# Interface substitutions in a minibinder against a Sphingobacteriaceae cold-shock domain protein

The target was a cold-shock domain (CSD)-containing protein from Sphingobacteriaceae. Its binding site was a β-sheet face with exposed aromatic side chains, bordered by loops and charged residues.

Target sequence: MYTGVIKWYNPIRGFGFIAPDGGKEMVYADNQKLIGIYRRSLVVGTKVRFDLEQGQVGCQATNIVVLNMGFD

Starting minibinder, 88 residues: SMEKYLELFKSFDEHKLDEFLKKFEEILKEVEVKDIKEAEIELIKFQRRVAKMAEEIKDSDPELSKRLLQLLTDLIPIFNRVVAEKLQ

In silico complex, binder last:
């Protein structure tokens, strides 16, 4: 289980990149892997919790849960 | 043409972004329809690498970091337009 911050997100294509806490590699985030009602509320600065897996684009996030909306 | 496409990403120069976008469109037009799925996957891998670069320099060169993140966004309509033209 990992945590990180959304650093870039494109709502039209439905994907973005997470900077994991303590990690160096950006993690691909597909909007369809979000859990709960937050699928359309991702913005840059949003804190998330997630699991890692390998996919076609490399390391990517699954079971993504919003921890903190990026308002501060 | 996939060879040229991949070489474009390998030779990326963060100080020549306008030149890169022009070359990206030109080279993508040479990619064959059978390779479009691979081209999309490789674009996302490249975008992830640029996002890492933008994060690495956010404190030392925040303006370039912002331009790198804008590049990620600017690539999307170019890719979509060129692919749509190929599939007509």
């Amino acid at each position: 289980m990992y945590t990180g911050v959304i650093k870039w997100y494109n709502p039209i294509r439905g994907f973005g990149f997470i900077a994991p806490d303590g990690g160096k590699e950006m993690v691909y985030a597909d909007n369809q892997k979000l859990i709960g009602i937050y699928r359309r509320s991702l913005v840059v600065g949003t804190k998330v919790r997630f699991d890692l897996e390998q996919g076609q684009v490399g390391c990517q996030a699954t079971n993504i849960v919003v921890l903190n909306m990026g308002f501060d | 043409s996939m060879e040229k496409y991949l070489e474009l990403f390998k030779s990326f120069d963060e100080h020549k972004l306008d030149e890169f976008l022009k070359k990206f469109e030109e080279i993508l037009k040479e990619v064959e329809v059978k390779d479009i799925k691979e081209a999309e996957i490789e674009l996302i891998k490249f975008q992830r690498r640029v996002a890492k670069m933008a994060e690495e320099i956010k404190d030392s060169d925040p303006e370039l970091s912002k331009r790198l993140l804008q590049l990620l966004t600017d690539l999307i309509p170019i890719f979509n337009r060129v692919v749509a033209e190929k599939l007509q």

The target's strands contributed K7, W8, N10, F15, F17, A19, M26, Y28 and C59 to the site, and its loops contributed I12, R13, E25, Q56, V57 and G58. The binder met this surface with helices 3 and 4. Each design was made from and compared with the baseline, the best sequence up to that point. All structures and effects on binding were computed rather than measured, and may be in error.

(1) T73I, in helix 4, scored far below the starting design. Binder T73 had formed a hydrogen bond with target W8, and with isoleucine no reliable complex was predicted. Isoleucine keeps the branched shape of threonine but lacks its hydroxyl, which suggested that the polar contact mattered.

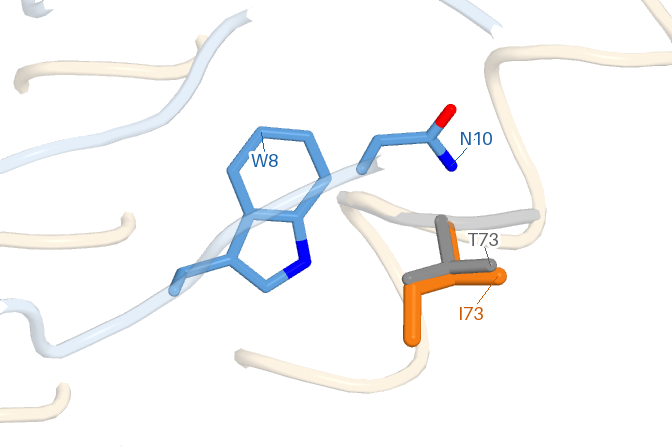
T73I laid onto the baseline pose, with the old side chain in gray, the new one in orange and target W8 and N10 in blue. Only one of the repeated predictions is pictured each time, with dashes for its possible hydrogen bonds; only those that persist from model to model count as bonds in the text.

(2) Predicted affinity was much lower with R48N, in helix 3. The arginine had rested against target F17 and M26 while hydrogen bonding to the backbone of V57 and C59. The variant could not be placed with confidence, possibly because asparagine is too short and polar to cover the same hydrophobic surface.

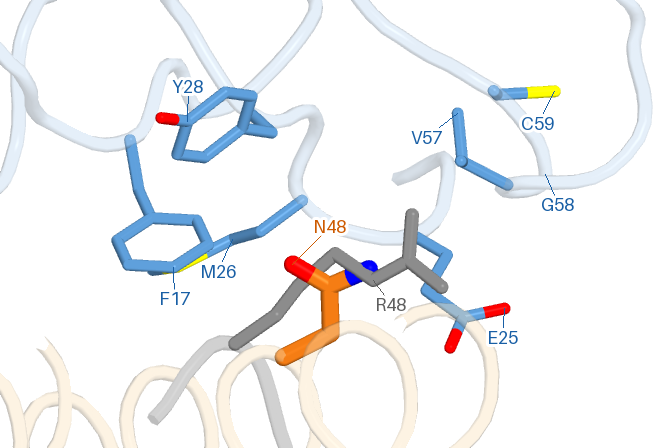
R48N with nearby target residues, including F17, M26, V57 and C59.

(3) R48L left predicted binding essentially unchanged, and the baseline was kept. Leucine gave up the hydrogen bonds to the target backbone but retained contact with F17 and M26 and added V27. Set beside the asparagine result, this implied that nonpolar packing was an important part of the arginine's role.

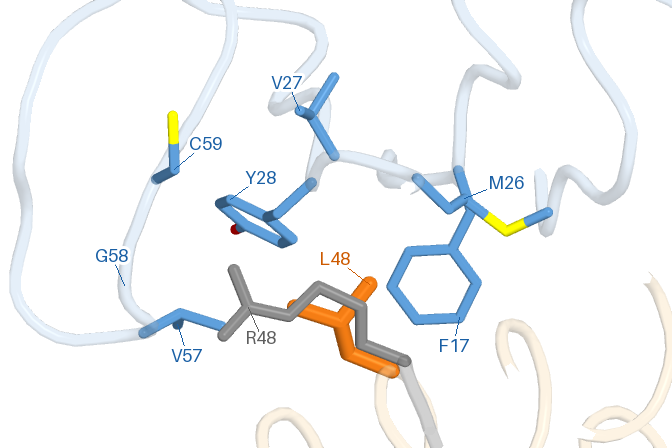
R48L among target residues including F17, M26, V27, V57 and C59.

(4) With T73W, computed binding went down sharply. The hydroxyl that had bonded to target W8 was removed, and the binder's placement became uncertain. A bulky indole was probably a poor replacement for a small polar group so close to the target's own tryptophan.

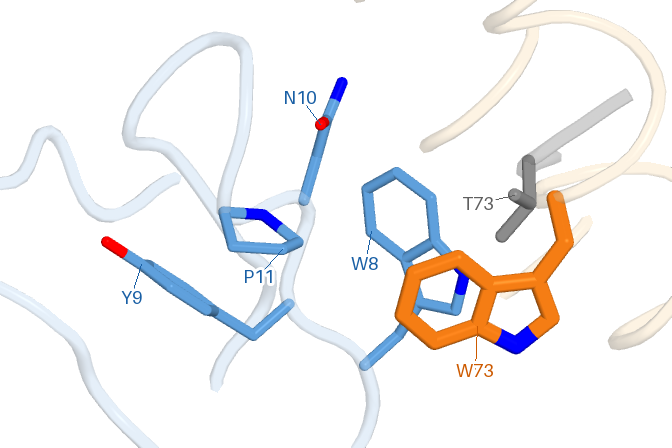
T73W beside target W8, Y9, N10 and P11.

(5) I44M, in helix 3, was predicted to weaken binding greatly. Binder I44 had sat against target Y28 and V57, whereas methionine yielded no dependable model of the complex. Both residues are hydrophobic, so the compact, branched shape of isoleucine may have suited this spot better than a longer, flexible chain.

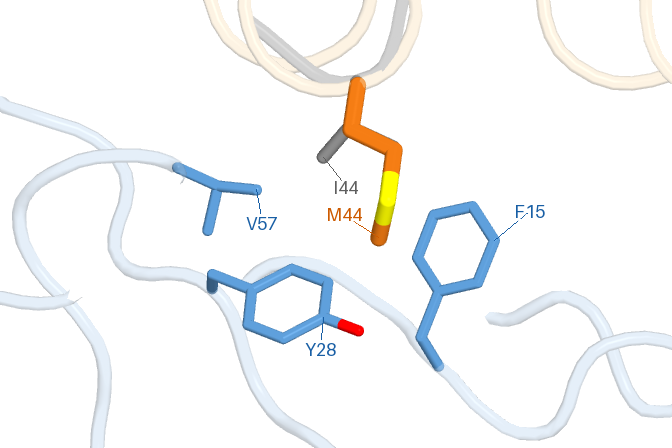
I44M with target F15, Y28 and V57.

(6) The design carrying I41R, also in helix 3, scored far below the baseline. The isoleucine had leaned on Q56 in a target loop, and no clear binding mode emerged with arginine. Although glutamine is polar, this contact may have relied on compact nonpolar packing that a long, charged side chain could not supply.

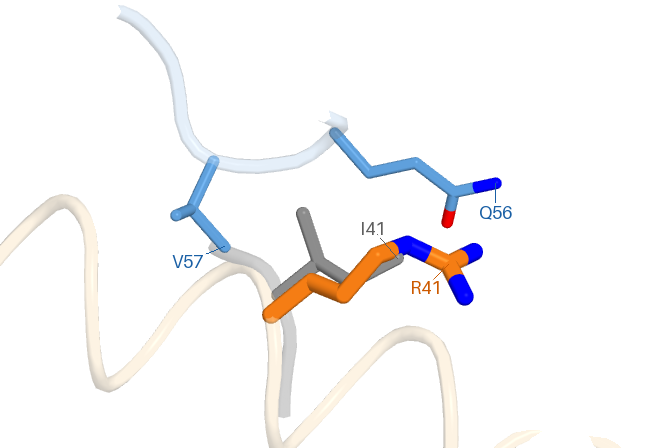
I41R next to target Q56 and V57.

(7) Predicted binding was greatly reduced by E40M, in helix 3. Binder E40 had formed a salt bridge with target R13, which neutral methionine cannot do. The variant had no reliable bound orientation, consistent with a need for negative charge opposite this loop arginine.

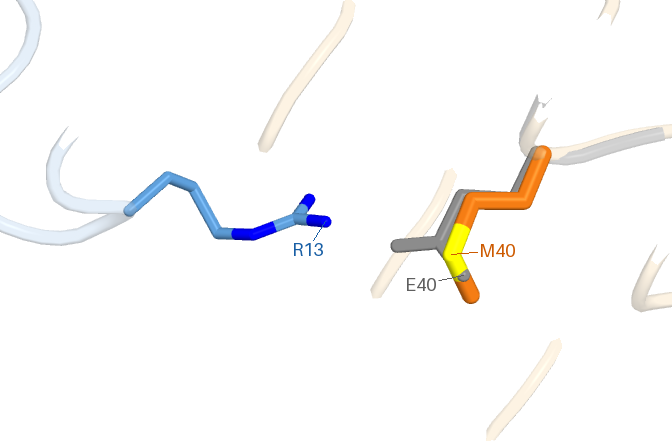
E40M laid onto the baseline pose, with target R13.

(8) Q47W, in helix 3, gave a much lower predicted affinity. The glutamine had lain against target F17, and the tryptophan variant could not be positioned with any certainty. An aromatic surface can accept another ring in principle, but this one may have been too large or rigid for the space available.

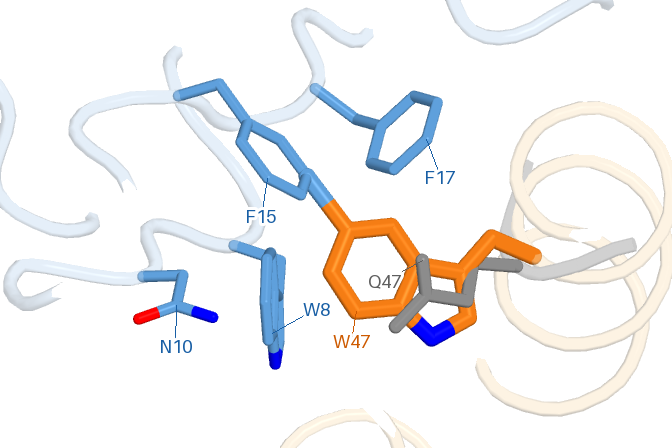
Q47W facing target W8, N10, F15 and F17.

(9) Computed binding went down with A51L, in helix 3. Leucine kept the alanine's contacts with target F17 and M26 and also reached W8, while binder I41 gained contact with target V57 and binder I44 with target F17. However, binder K52 lost its packing and salt bridge with target E25, and the backbone of binder L69 lost its hydrogen bond to target W8. The larger side chain may have shifted the helices at a cost that the added packing did not repay.

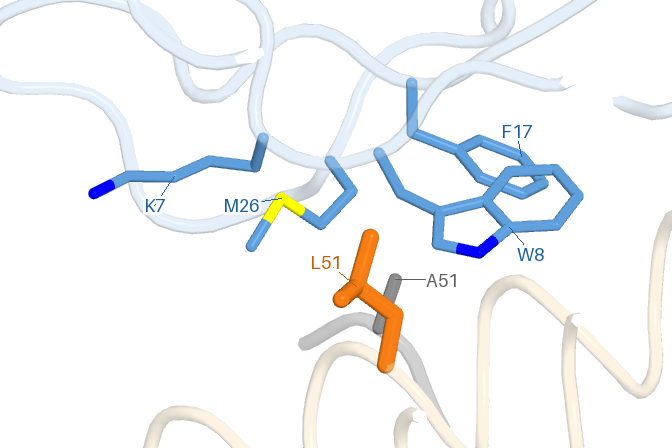
A51L with target K7, W8, F17 and M26.

(10) Q47M scored above the starting design and became the baseline. Where glutamine had touched only target F17, methionine contacted W8, F15 and F17, and binder I76 also reached F15. Binder R48 gained a salt bridge with target E25 and exchanged its hydrogen bond to the backbone of target C59 for one to M26. A flexible, nonpolar chain probably fitted among the aromatic rings better than either polar glutamine or bulky tryptophan.

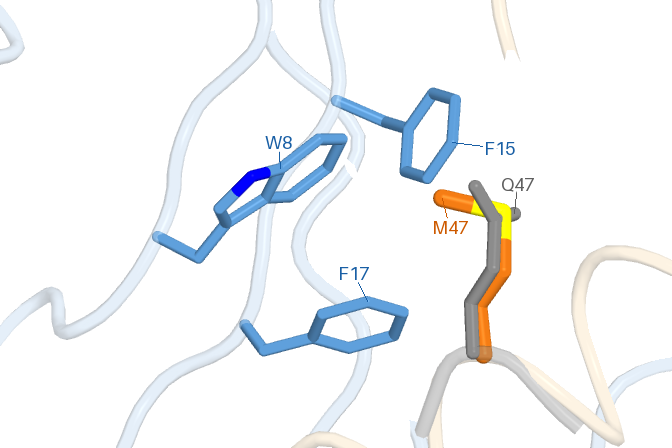
Q47M facing target W8, F15 and F17.

(11) On the Q47M baseline, E55F was predicted to weaken binding severely. This helix 3 glutamate had contacted target K7, A19 and M26, and phenylalanine left the complex poorly defined. Loss of negative charge near K7, the bulk of the ring, or both could have been responsible.

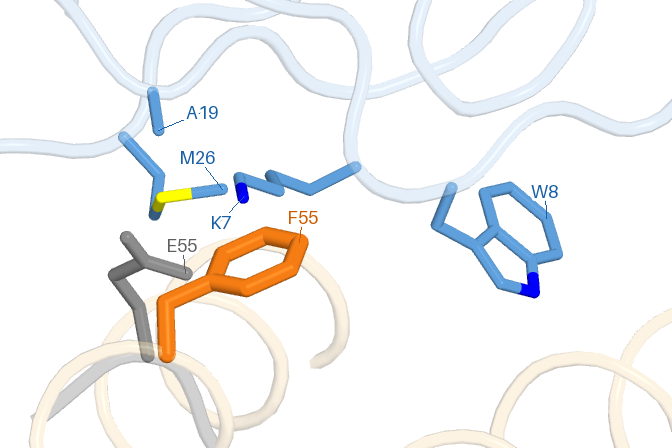
E55F laid onto the baseline pose, with target K7, W8, A19 and M26.

(12) R48T scored far below the baseline. Threonine retained only the contact with target F17, losing the packing against M26, the salt bridge with E25 and the hydrogen bonds to the M26 and V57 backbone. Binder A51 also parted from target M26, and binder E55 from target A19. Like asparagine, threonine appeared to lack the nonpolar reach that arginine and leucine shared.

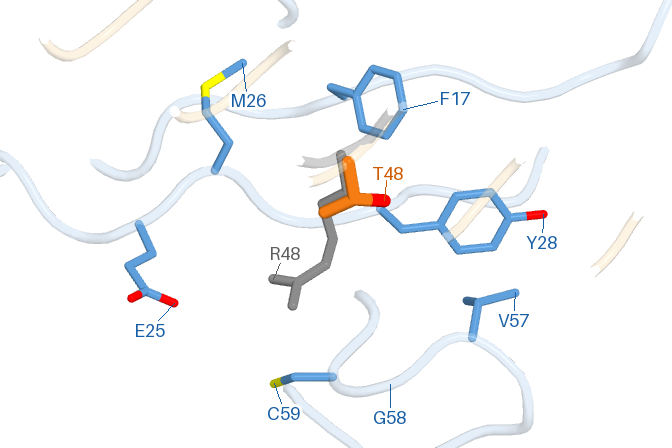
R48T among target residues including F17, E25, M26 and V57.

(13) For T73L, predicted affinity was far lower. Leucine's side chain could not replace the hydrogen bond to target W8, and no trustworthy bound structure resulted. Isoleucine, tryptophan and leucine differ in shape yet fared alike, pointing to a need for threonine's hydroxyl, its small size, or both.

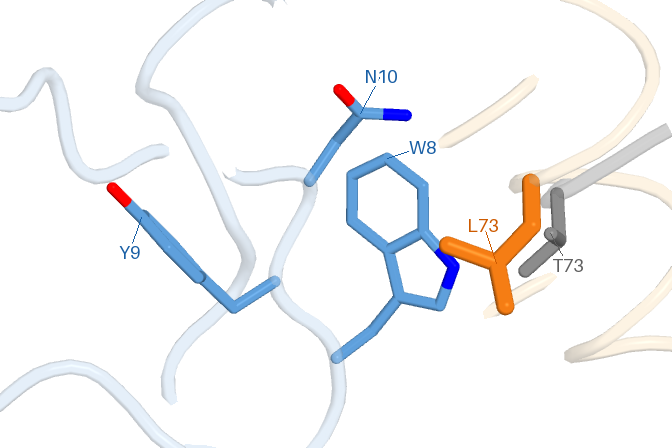
T73L beside target W8, Y9 and N10.

(14) Predicted binding was improved by E40D, which was carried forward with Q47M. Aspartate preserved the salt bridge with target R13, while binder N80 lost its hydrogen bond to that residue. Together with E40M, the result supported a role for negative charge here, but the contacts did not explain why the shorter acid was preferred.

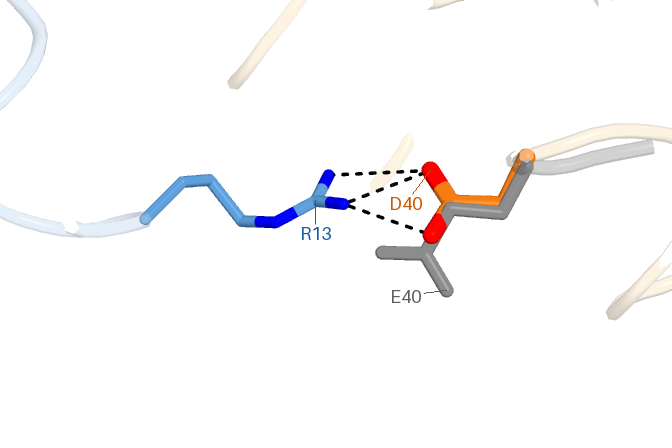
E40D opposite target R13.

(15) Computed binding went up with K52G, in helix 3, making E40D/Q47M/K52G the baseline. The lysine had contacted target E25 and formed a salt bridge with it, whereas glycine only grazed M26. These contacts did not account for the gain, and glycine usually destabilizes helices. One possibility was that the lysine crowded a region where binder R48 could already pair with E25.

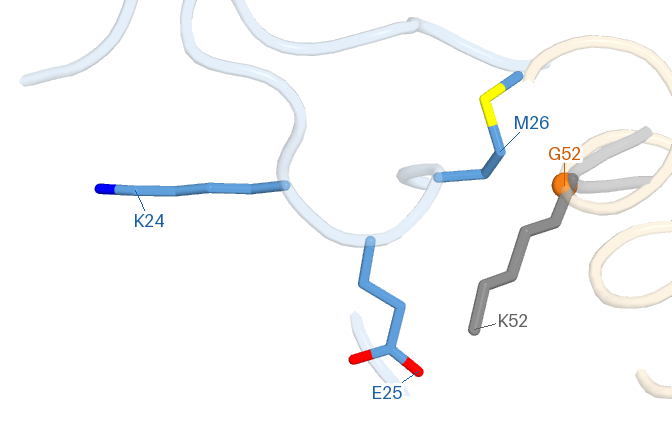
K52G near target K24, E25 and M26.

(16) L72H, in helix 4, greatly reduced predicted binding. Binder L72 had nestled against target W8 and F17, and with histidine the binder's position was uncertain. Burying a polar imidazole against these rings was probably unfavorable.

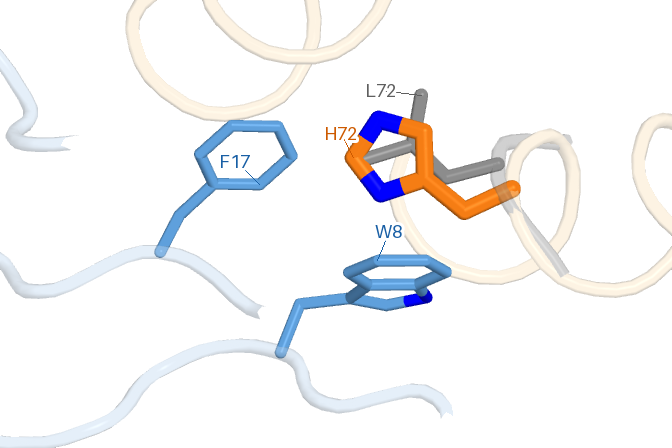
L72H laid onto the baseline pose, with target W8 and F17.

(17) L72Y scored far below the baseline. It replaced the same leucine that had contacted target W8 and F17, and again no convincing complex was obtained. Tyrosine and histidine both carry flat rings with polar groups, so the position appeared to favor an aliphatic side chain of moderate size.

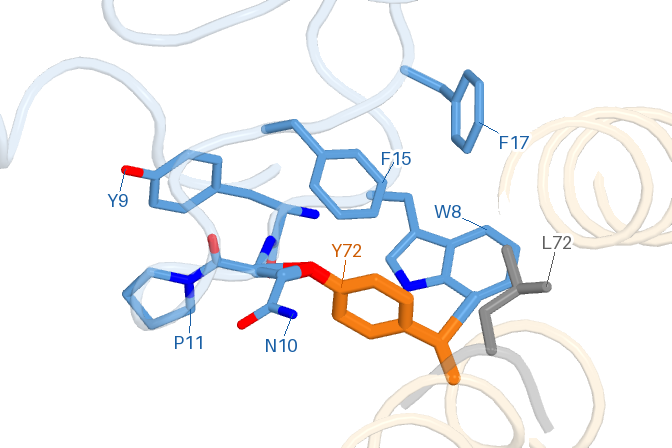
L72Y among target residues including W8, N10, F15 and F17.

The best design overall was design 15, which carried E40D/Q47M/K52G. It scored far above the starting sequence, and its interface was predicted with confidence.

Final sequence: SMEKYLELFKSFDEHKLDEFLKKFEEILKEVEVKDIKEADIELIKFMRRVAGMAEEIKDSDPELSKRLLQLLTDLIPIFNRVVAEKLQ

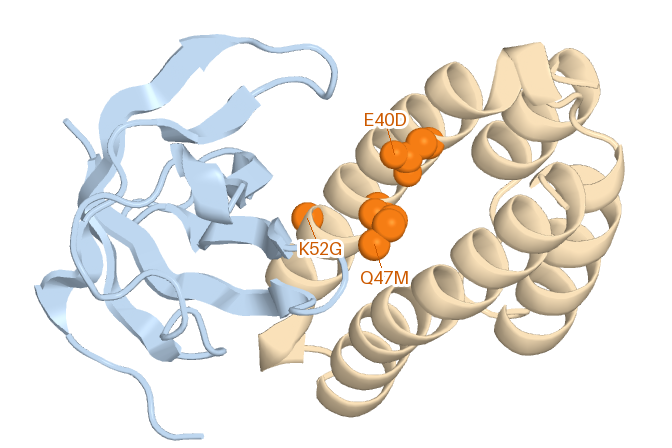
The final complex, with the target in pale blue, the binder in pale orange and the E40D/Q47M/K52G substitutions as orange spheres.

Taken together, the predictions favored a binder that covered target W8, F15, F17 and M26 with nonaromatic, hydrophobic side chains of closely matched size. On the binder, this meant flexible methionine at 47, small alanine at 51 and leucine at 72, flanked by isoleucines at 41 and 44 against target Q56, V57 and Y28. Binder K45, L69 and I76 added packing but were not varied. Position 48 called for enough nonpolar length to reach target F17 and M26, which arginine supplied and leucine matched in the starting background.

Around this core, the predictions favored an acid at binder position 40, preferably aspartate, opposite target R13, along with threonine at 73 to hydrogen bond with target W8 and glutamate at 55 beside target K7. Glycine was preferred to lysine at binder position 52 despite the loss of a salt bridge. The binder changes to avoid, by the same predictions, were aromatic rings at 47, 55, 72 or 73, larger aliphatic residues at 51 or 73, short polar residues at 48, arginine at 41 and methionine at 40 or 44.